# Side-chain swaps in an antibody Fv against glutaredoxin

The target is a glutaredoxin from Gammaproteobacteria, possibly a single domain of the protein.

Target sequence: MPRYILDESKIHPRIQSTVENSFREVVEEVISMVEKEPVVVIGMAGNPNCKRACKILDKQKKAYRYVEYGSYLKEWRKRNALKMWTGWKTFPMVFIDGILIGGAEDLKKWGQGE

Starting Fv, numbered sequentially along each chain: VH: EVQLQESGPSLVKPSQTLSLTCSVTGDSDNFVSWNWIRKFPGNKLEYMGYIIFGEYTRYNPSLESRISITRDTSKNQYYLQLNSVTTEDTATYFCARQDVFTLDLYWGQGTTLTVSS VL: QAVVTQESALTTSPGETVTLTCRSSTGPEALRHYLNWVQEKPDHLFTGLIGGTSNRIPGVPARFSGSLIGDKAALTITGAQTEDEAIYFCALLYNRLWVFGGGTKLTVL

The predicted pose of the binder on its target:
Amino acid sequence: MPRYILDESKIHPRIQSTVENSFREVVEEVISMVEKEPVVVIGMAGNPNCKRACKILDKQKKAYRYVEYGSYLKEWRKRNALKMWTGWKTFPMVFIDGILIGGAEDLKKWGQGE
Amino acid sequence: EVQLQESGPSLVKPSQTLSLTCSVTGDSDNFVSWNWIRKFPGNKLEYMGYIIFGEYTRYNPSLESRISITRDTSKNQYYLQLNSVTTEDTATYFCARQDVFTLDLYWGQGTTLTVSS
Amino acid sequence: QAVVTQESALTTSPGETVTLTCRSSTGPEALRHYLNWVQEKPDHLFTGLIGGTSNRIPGVPARFSGSLIGDKAALTITGAQTEDEAIYFCALLYNRLWVFGGGTKLTVL
């Protein structure tokens, strides 16, 4: 079953442009990045799970792309746009082969043979 | 030490479905994709597609209507199906393990399949 | 869409340095990071040599190196050996799918 997303027909035409364009450039930036790069981690500064995810990947001794969108007090609107786009409510967001596999705990599980 | 071994029939009739198995031993690293590649007579290589995370696939557009790559996690095996084969599908078929970070490919031994009446 | 082009054949001698090249119809940008080199020996023995354009795969002899030369990717064998006689393919990752060149037959005499 797909996650609940409000049907476009239920968004009044007067506000449809605002909804469509709210931080659209941020989402498009990440979409482009995850389609281009083999492994992408989207995070935020000062987040223990972002550090944990990077530590797991650093043990692989292989390249990945890490991008931060602010910290607790900075750029929270950009992070909200990314959460609304993916449906993933926390950081990090780990993408492998353009596929969101989850956060640090999910990355750990995949590394352990799940 | 990871080893890849392709297996399946050596002869298939036109219009039938080609089915090959890749059996994997040794390593259980899950940061990999499982790929199929074929080599035609005349030394031309064609990348066919891959499966990652057991269920996400991407296929060469030239084969997309006919190809299926699947996984059986209980047997550590990966499968290639190619429908409606013709003599032009005669080739040596390889499975290959790809590291998701470096994109390095590690090839199996290959299995030759002939499509003939 | 993408077409990958290689020399059809090259001849070298033991101890010589030889360079194989690989060009993409998509231009040189993808060659910077997404070009692999693979060696084929009899009977269908495929061995990866270079990943990510320039990174030697673990276990590959140091005489093999990958680089960019102008708008082409290059595989250089410094001090070729008789066992290096093989077919060498380059492979470009394009839209998450590999595109192979036609292969270069290297003869070592």

Every structure and outcome below is a computed prediction, and none rests on a measured affinity.

## The hydrophobic patch and target K62

Problem 1. VH F31 rests against target Q60, I96, L107, W110 and G111. How does VH F31->M compare with the starting design, which serves as the baseline?

Solution. The two are about level in silico, so the baseline stays. Methionine keeps only target I96 and W110. Other contacts shift both ways: VH R58 gains a salt bridge to target E35, for example, while VH Y50 loses its hydrogen bond to target D97. A flexible hydrophobic side chain appears to be an adequate substitute for the ring.

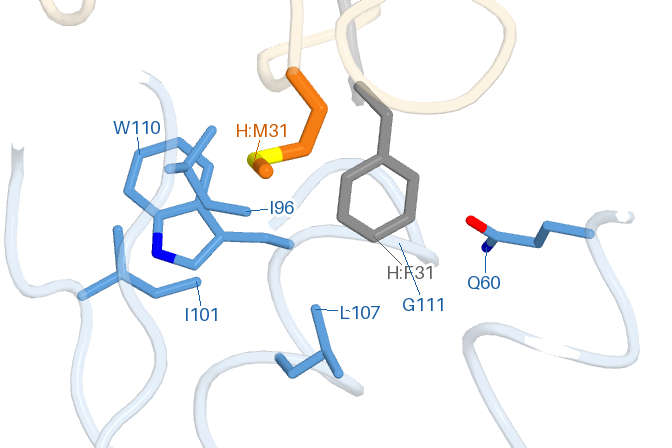
VH F31->M beside target Q60, I96, I101, L107, W110 and G111, with the old side chain in gray, the new one in orange and target residues in blue. Each close-up shows one of several predicted models, with close polar atoms joined by dashes; a bond that most other predictions lack is treated as absent in the text.

Problem 2. VH D99 lies against target K62 and forms a salt bridge with it. What does VH D99->E do?

Solution. The variant underperforms the baseline in silico. Glutamate finds no lasting partner on the target, and VH F31 slips off target Q60, L107 and G111, although it gains target I101 and VH R58 engages target E35. The charge is unchanged, so the extra length probably fits poorly and disturbs nearby packing.

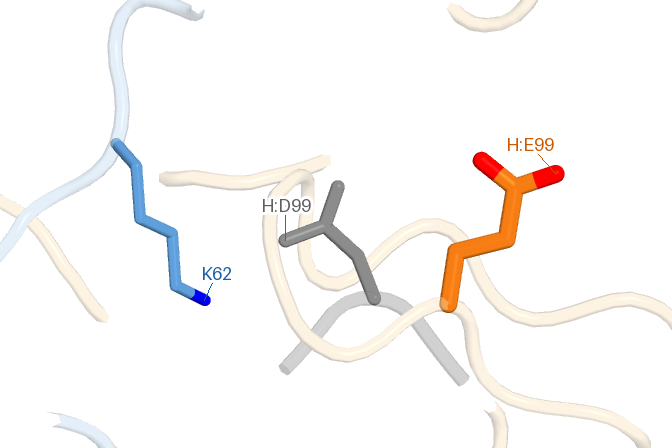
VH D99->E with target K62.

## The loops around target P38 and D97

Problem 3. VL Y34 donates a hydrogen bond to the backbone of target K36. How does VL Y34->D fare?

Solution. In silico, it underperforms. Aspartate forms a salt bridge with target K62, but the backbone bond disappears and VH L103 loses touch with target P38. The new ion pair seems too little to repay these losses and the cost of bringing an acid near target E37.

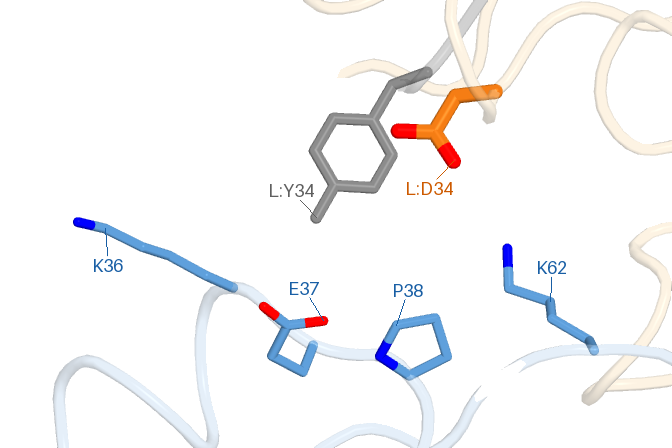
VL Y34->D among target K36, E37, P38 and K62.

Problem 4. VL R96 sits against target D97, forms a salt bridge with it and hydrogen-bonds to the backbone of target V34 and D97. What follows from VL R96->L?

Solution. This variant outperforms the starting design in silico and becomes the baseline. Leucine nestles against target E35, K36, E37, P38 and D97. VH R58 now pairs with target E35 and bonds to the backbone of target D97, while VH F31 trades target Q60 for I101. Leucine plausibly fits this surface better while another arginine takes over the polar work. The salt bridge from VH D99 to target K62 is lost, which suggests that it is dispensable.

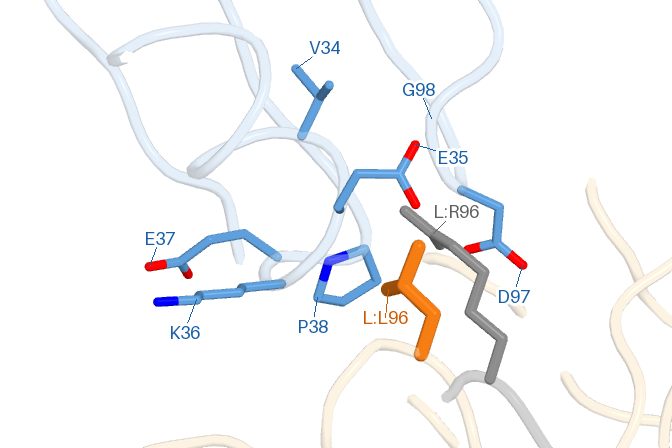
VL R96->L with target V34 through P38, D97 and G98.

## The CDR-H1 and CDR-L1 edges

Problem 5. VH D29 has no consistent contact with the target. Does removing its charge with VH D29->N matter?

Solution. The prediction hardly moves, and the swap is left behind. Asparagine also stays clear of the target, so the charge here probably contributes little to the interface.

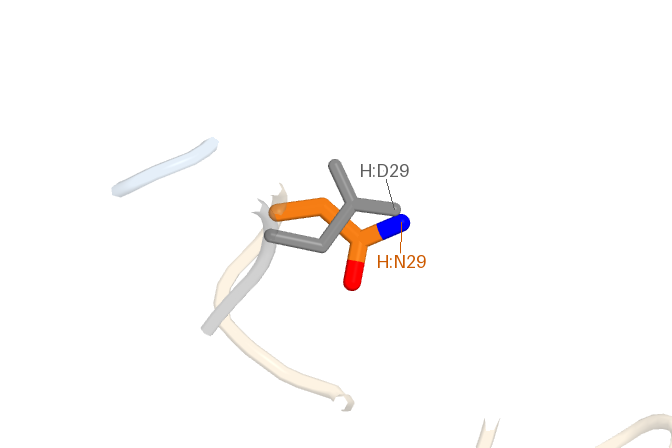
VH D29->N, with no target residue near enough to draw.

Problem 6. In the current baseline, VL Y34 hydrogen-bonds to target E37 and leans on target E37 and P38. What is the effect of VL Y34->N?

Solution. The variant roughly matches the baseline in silico, and tyrosine stays. Asparagine only grazes target E37 and P38. Since so little changes when they go, the tyrosine's contacts seem to add little net benefit.

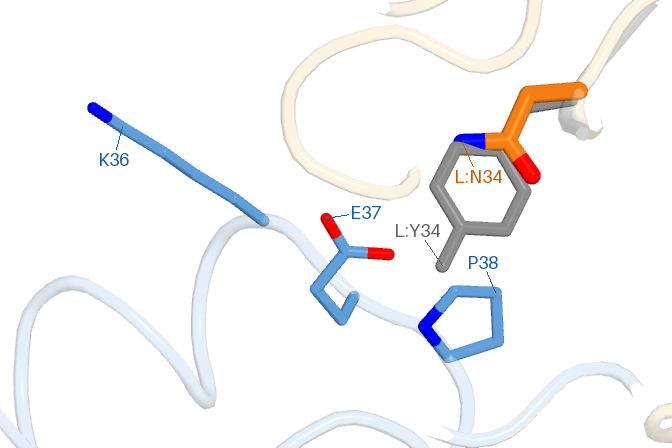
VL Y34->N near target K36, E37 and P38.

Problem 7. VL Y34->E replaces the same tyrosine, and its contacts with target E37 and P38, with an acid. How does it compare?

Solution. Glutamate underperforms in silico. It still touches target P38, but its carboxylate lies close to that of target E37. Because neutral asparagine is tolerated with less contact, repulsion is a likelier cause than lost packing.

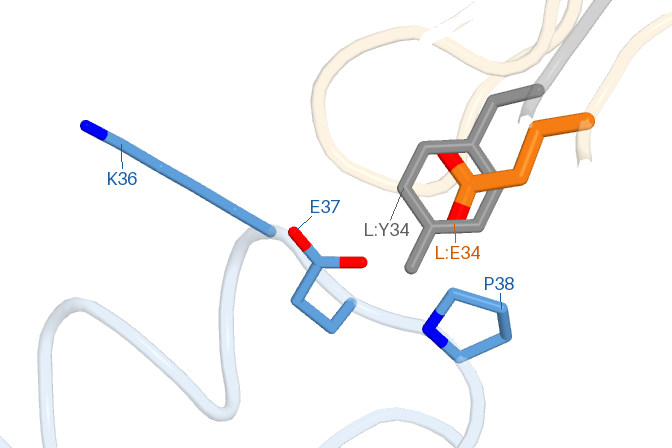
VL Y34->E beside target K36, E37 and P38.

## The surface around target I96, D97 and I99

Problem 8. The ring of VH F53 covers target I96, I99, I101 and W110. What happens with another hydrophobic residue, in VH F53->I?

Solution. The swap underperforms the baseline in silico. Isoleucine reaches target I99 and W110 but misses I96 and I101, and VH F31 also loses target I101. This patch appears to need the breadth of a ring as well as hydrophobicity.

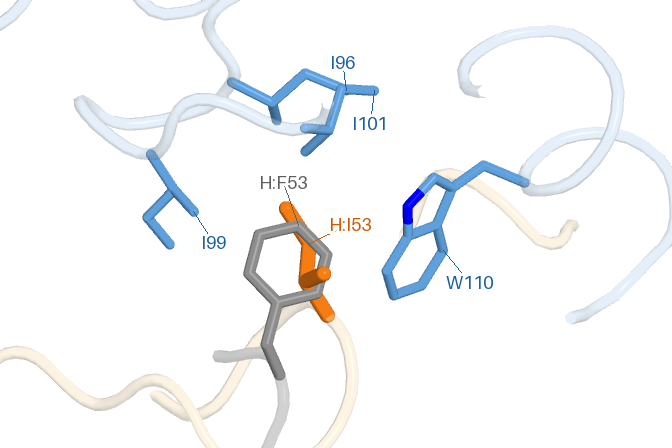
VH F53->I against target I96, I99, I101 and W110.

Problem 9. VL L96 contacts target E35, K36, E37, P38 and D97. Where does VL L96->M stand?

Solution. It underperforms in silico, so leucine remains. Methionine keeps these contacts except for target K36. That small difference may not be the whole explanation: compact, branched leucine could also be cheaper to hold in place than flexible methionine or arginine.

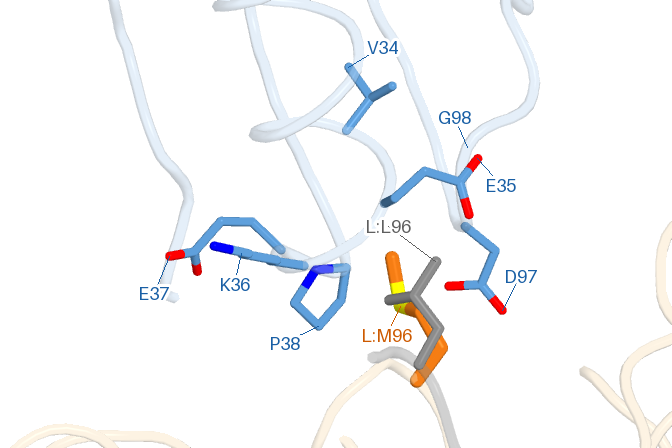
VL L96->M with target V34 through P38, D97 and G98.

Problem 10. VH Y50 presses against target D97 and hydrogen-bonds to it. What comes of VH Y50->A?

Solution. The variant underperforms by a wide margin in silico. Alanine makes no stable target contact, VH R58 loses its salt bridge to target E35, and VH F31 leaves target L107. VH D99 regains its bridge to target K62, without rescuing the design. Truncation probably removes both a partner for the target aspartate and support for neighboring side chains.

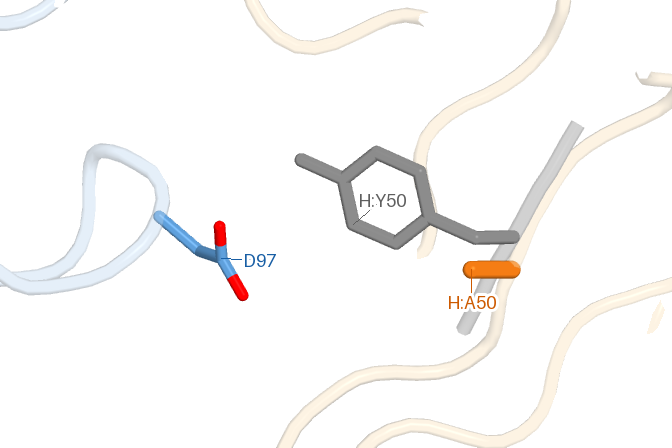
VH Y50->A with target D97.

Problem 11. VH Y50->H puts a different ring where tyrosine touches and hydrogen-bonds to target D97. What is the result?

Solution. Histidine outperforms tyrosine in silico and joins VL L96 in the baseline. It preserves both the hydrogen bond and the packing, and VH R58 now also lies against target D97 and forms a salt bridge with it. A likely reading is that the smaller ring makes room for the arginine while keeping the interactions that alanine cannot supply.

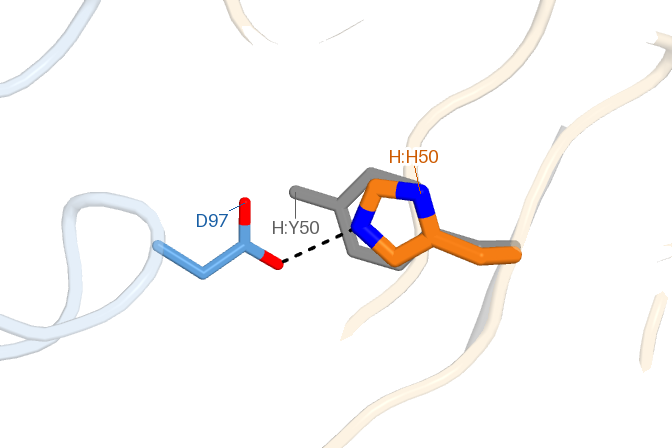
VH Y50->H with target D97.

## CDR-H1 and CDR-L1 revisited

Problem 12. VH D29 still lacks a steady target partner. How does VH D29->N behave on the updated baseline?

Solution. Once more the result is about even in silico, and aspartate is kept. Asparagine gains no contact, consistent with a position outside the binding surface.

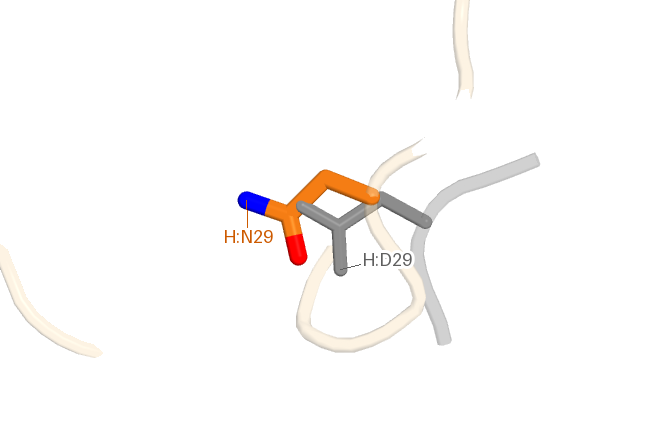
VH D29->N, with no target residue within drawing range.

Problem 13. VH N30 touches target W110. What does VH N30->S change?

Solution. The variant performs on a par with the baseline in silico and is not adopted. Serine contacts target W110 and E114 and hydrogen-bonds to the backbone of both. These bonds, near the end of the target chain, may merely replace bonds to water.

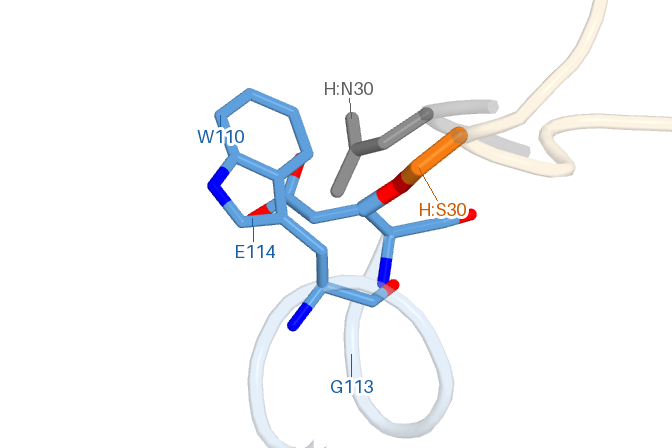
VH N30->S near target W110, G113 and E114.

Problem 14. VL Y34 continues to bond to target E37 and lie against target E37 and P38. How does VL Y34->D fare now that VL L96 and VH H50 are present?

Solution. As before, aspartate underperforms in silico. This time it sits near the negative charge of target E37 with no salt bridge to target K62, and VH H50 loses its packing against target D97. Repulsion is again the probable cause.

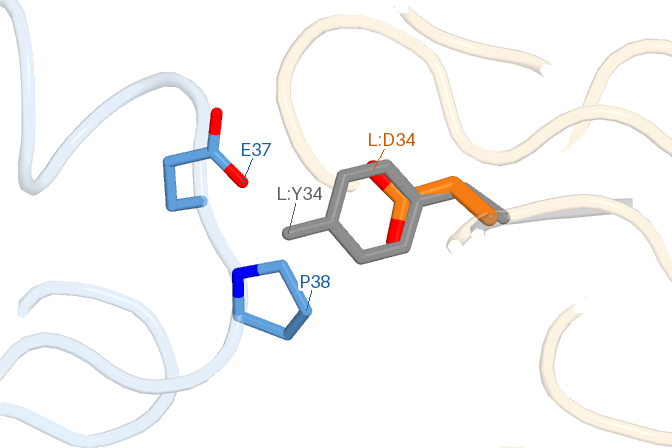
VL Y34->D beside target E37 and P38.

Problem 15. What if that tyrosine, in contact with target E37 and P38, gives way to a small hydroxyl side chain through VL Y34->S?

Solution. Serine and tyrosine come out about equal in silico, leaving the baseline unchanged. Serine holds no steady contact with the target. This strengthens the inference that the acids suffer from their charge more than from the missing ring.

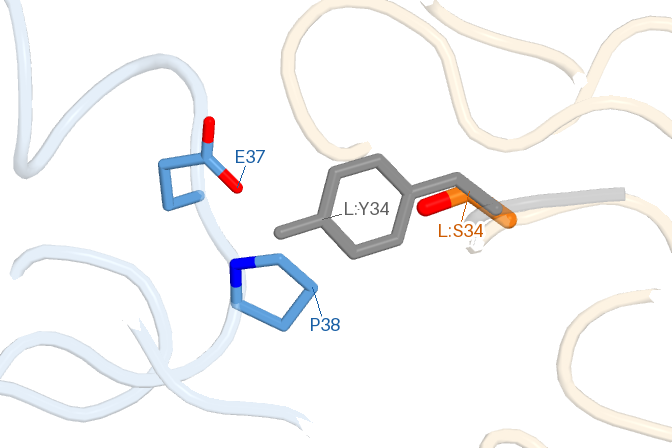
VL Y34->S beside target E37 and P38.

## Around target I99, E35 and D97

Problem 16. VH Y56 lies against target I99. How does VH Y56->R compare?

Solution. It is effectively a tie in silico, and tyrosine is retained. Arginine also touches target I99, presumably through its aliphatic stem, while VH R58 loses its packing against target D97. An aromatic ring seems optional here.

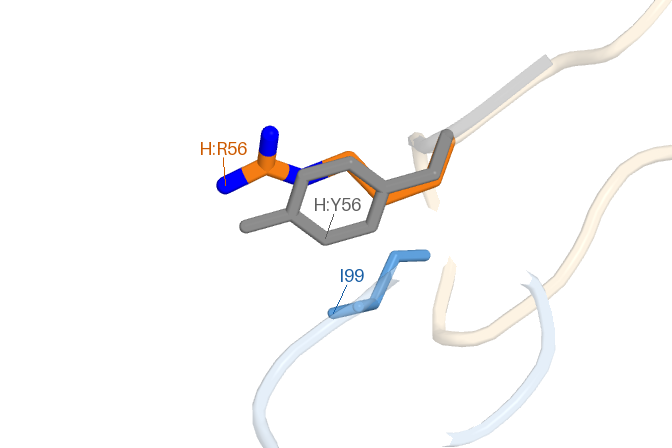
VH Y56->R with target I99.

Problem 17. VL N95 only brushes target E35 and K36. What follows from VL N95->S?

Solution. Little changes in silico, so the baseline stands. Serine makes faint contact with target E35, and VH N30 picks up target G113. Neither side chain appears engaged enough to matter.

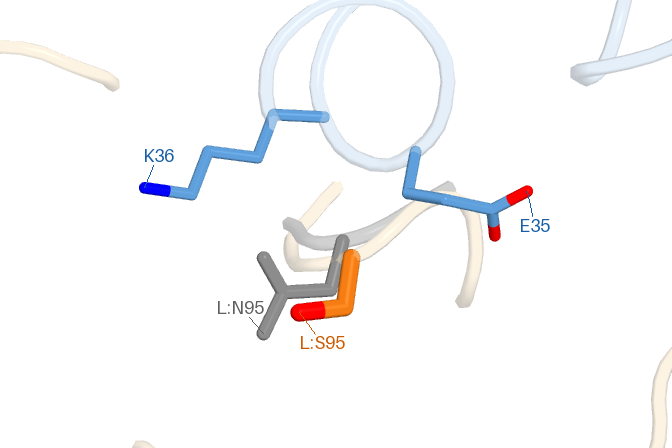
VL N95->S near target E35 and K36.

Problem 18. VH S33 makes no persistent target contact. What does adding a methyl group through VH S33->T do?

Solution. The variant outperforms the baseline in silico and replaces it. Threonine just grazes target D97, which is too little to explain the gain. Its branched side chain might steady the surrounding residues, but that is conjecture.

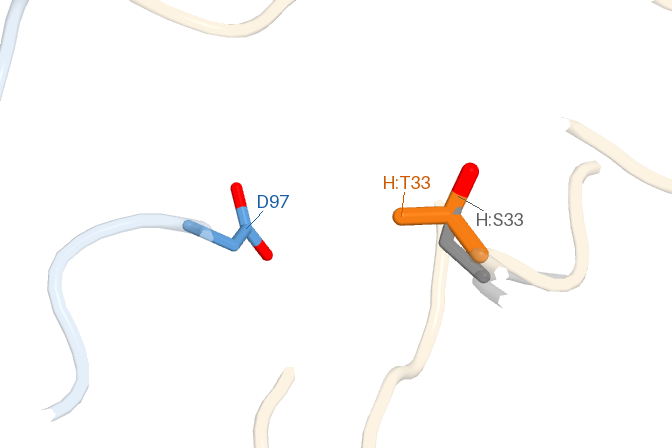
VH S33->T with target D97.

## The whole interface

The best design carries VH S33->T + VH Y50->H + VL R96->L. It far outperforms the starting Fv in silico, and its interface is predicted with confidence.

Final sequence: VH: EVQLQESGPSLVKPSQTLSLTCSVTGDSDNFVTWNWIRKFPGNKLEYMGHIIFGEYTRYNPSLESRISITRDTSKNQYYLQLNSVTTEDTATYFCARQDVFTLDLYWGQGTTLTVSS VL: QAVVTQESALTTSPGETVTLTCRSSTGPEALRHYLNWVQEKPDHLFTGLIGGTSNRIPGVPARFSGSLIGDKAALTITGAQTEDEAIYFCALLYNLLWVFGGGTKLTVL

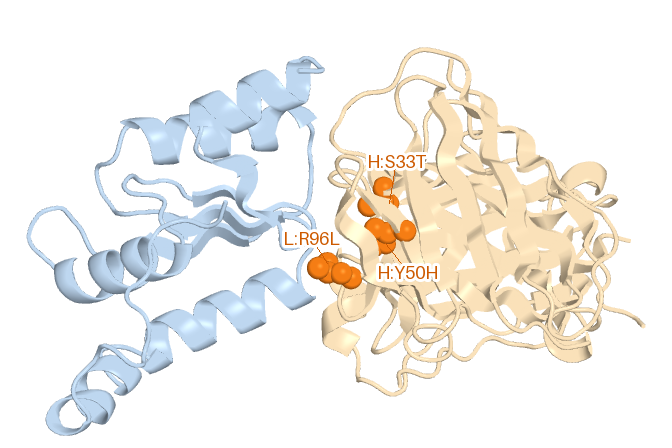
The whole final complex, with the target in pale blue, the binder in pale orange and the side chains that differ from the start as orange spheres.

The predictions favor broad hydrophobic coverage of target I96, I99, I101, L107 and W110, supplied mainly by VH F31 and VH F53. Methionine is tolerated at VH 31, whereas VH 53 does better with phenylalanine than with isoleucine. VH F101 extends the modelled interface over target V39, L57 and K62, although no variant tests it.

Around target D97, they favor a ring that can hydrogen-bond at VH 50, with histidine ahead of tyrosine, alongside VH R58 bridging target E35 and D97. Leucine is the preferred residue at VL 96, where it spans target E35 through P38, and threonine is preferred to serine at VH 33 for reasons that remain unclear.

VH 29, VH 30, VH 56 and VL 95 tolerate the swaps tried, and VL 34 accepts neutral polar residues of quite different sizes. The changes to avoid, by these predictions, are an acid at VL 34 beside target E37, a longer acid at VH 99, a long flexible side chain at VL 96 and, above all, cutting VH 50 back to alanine.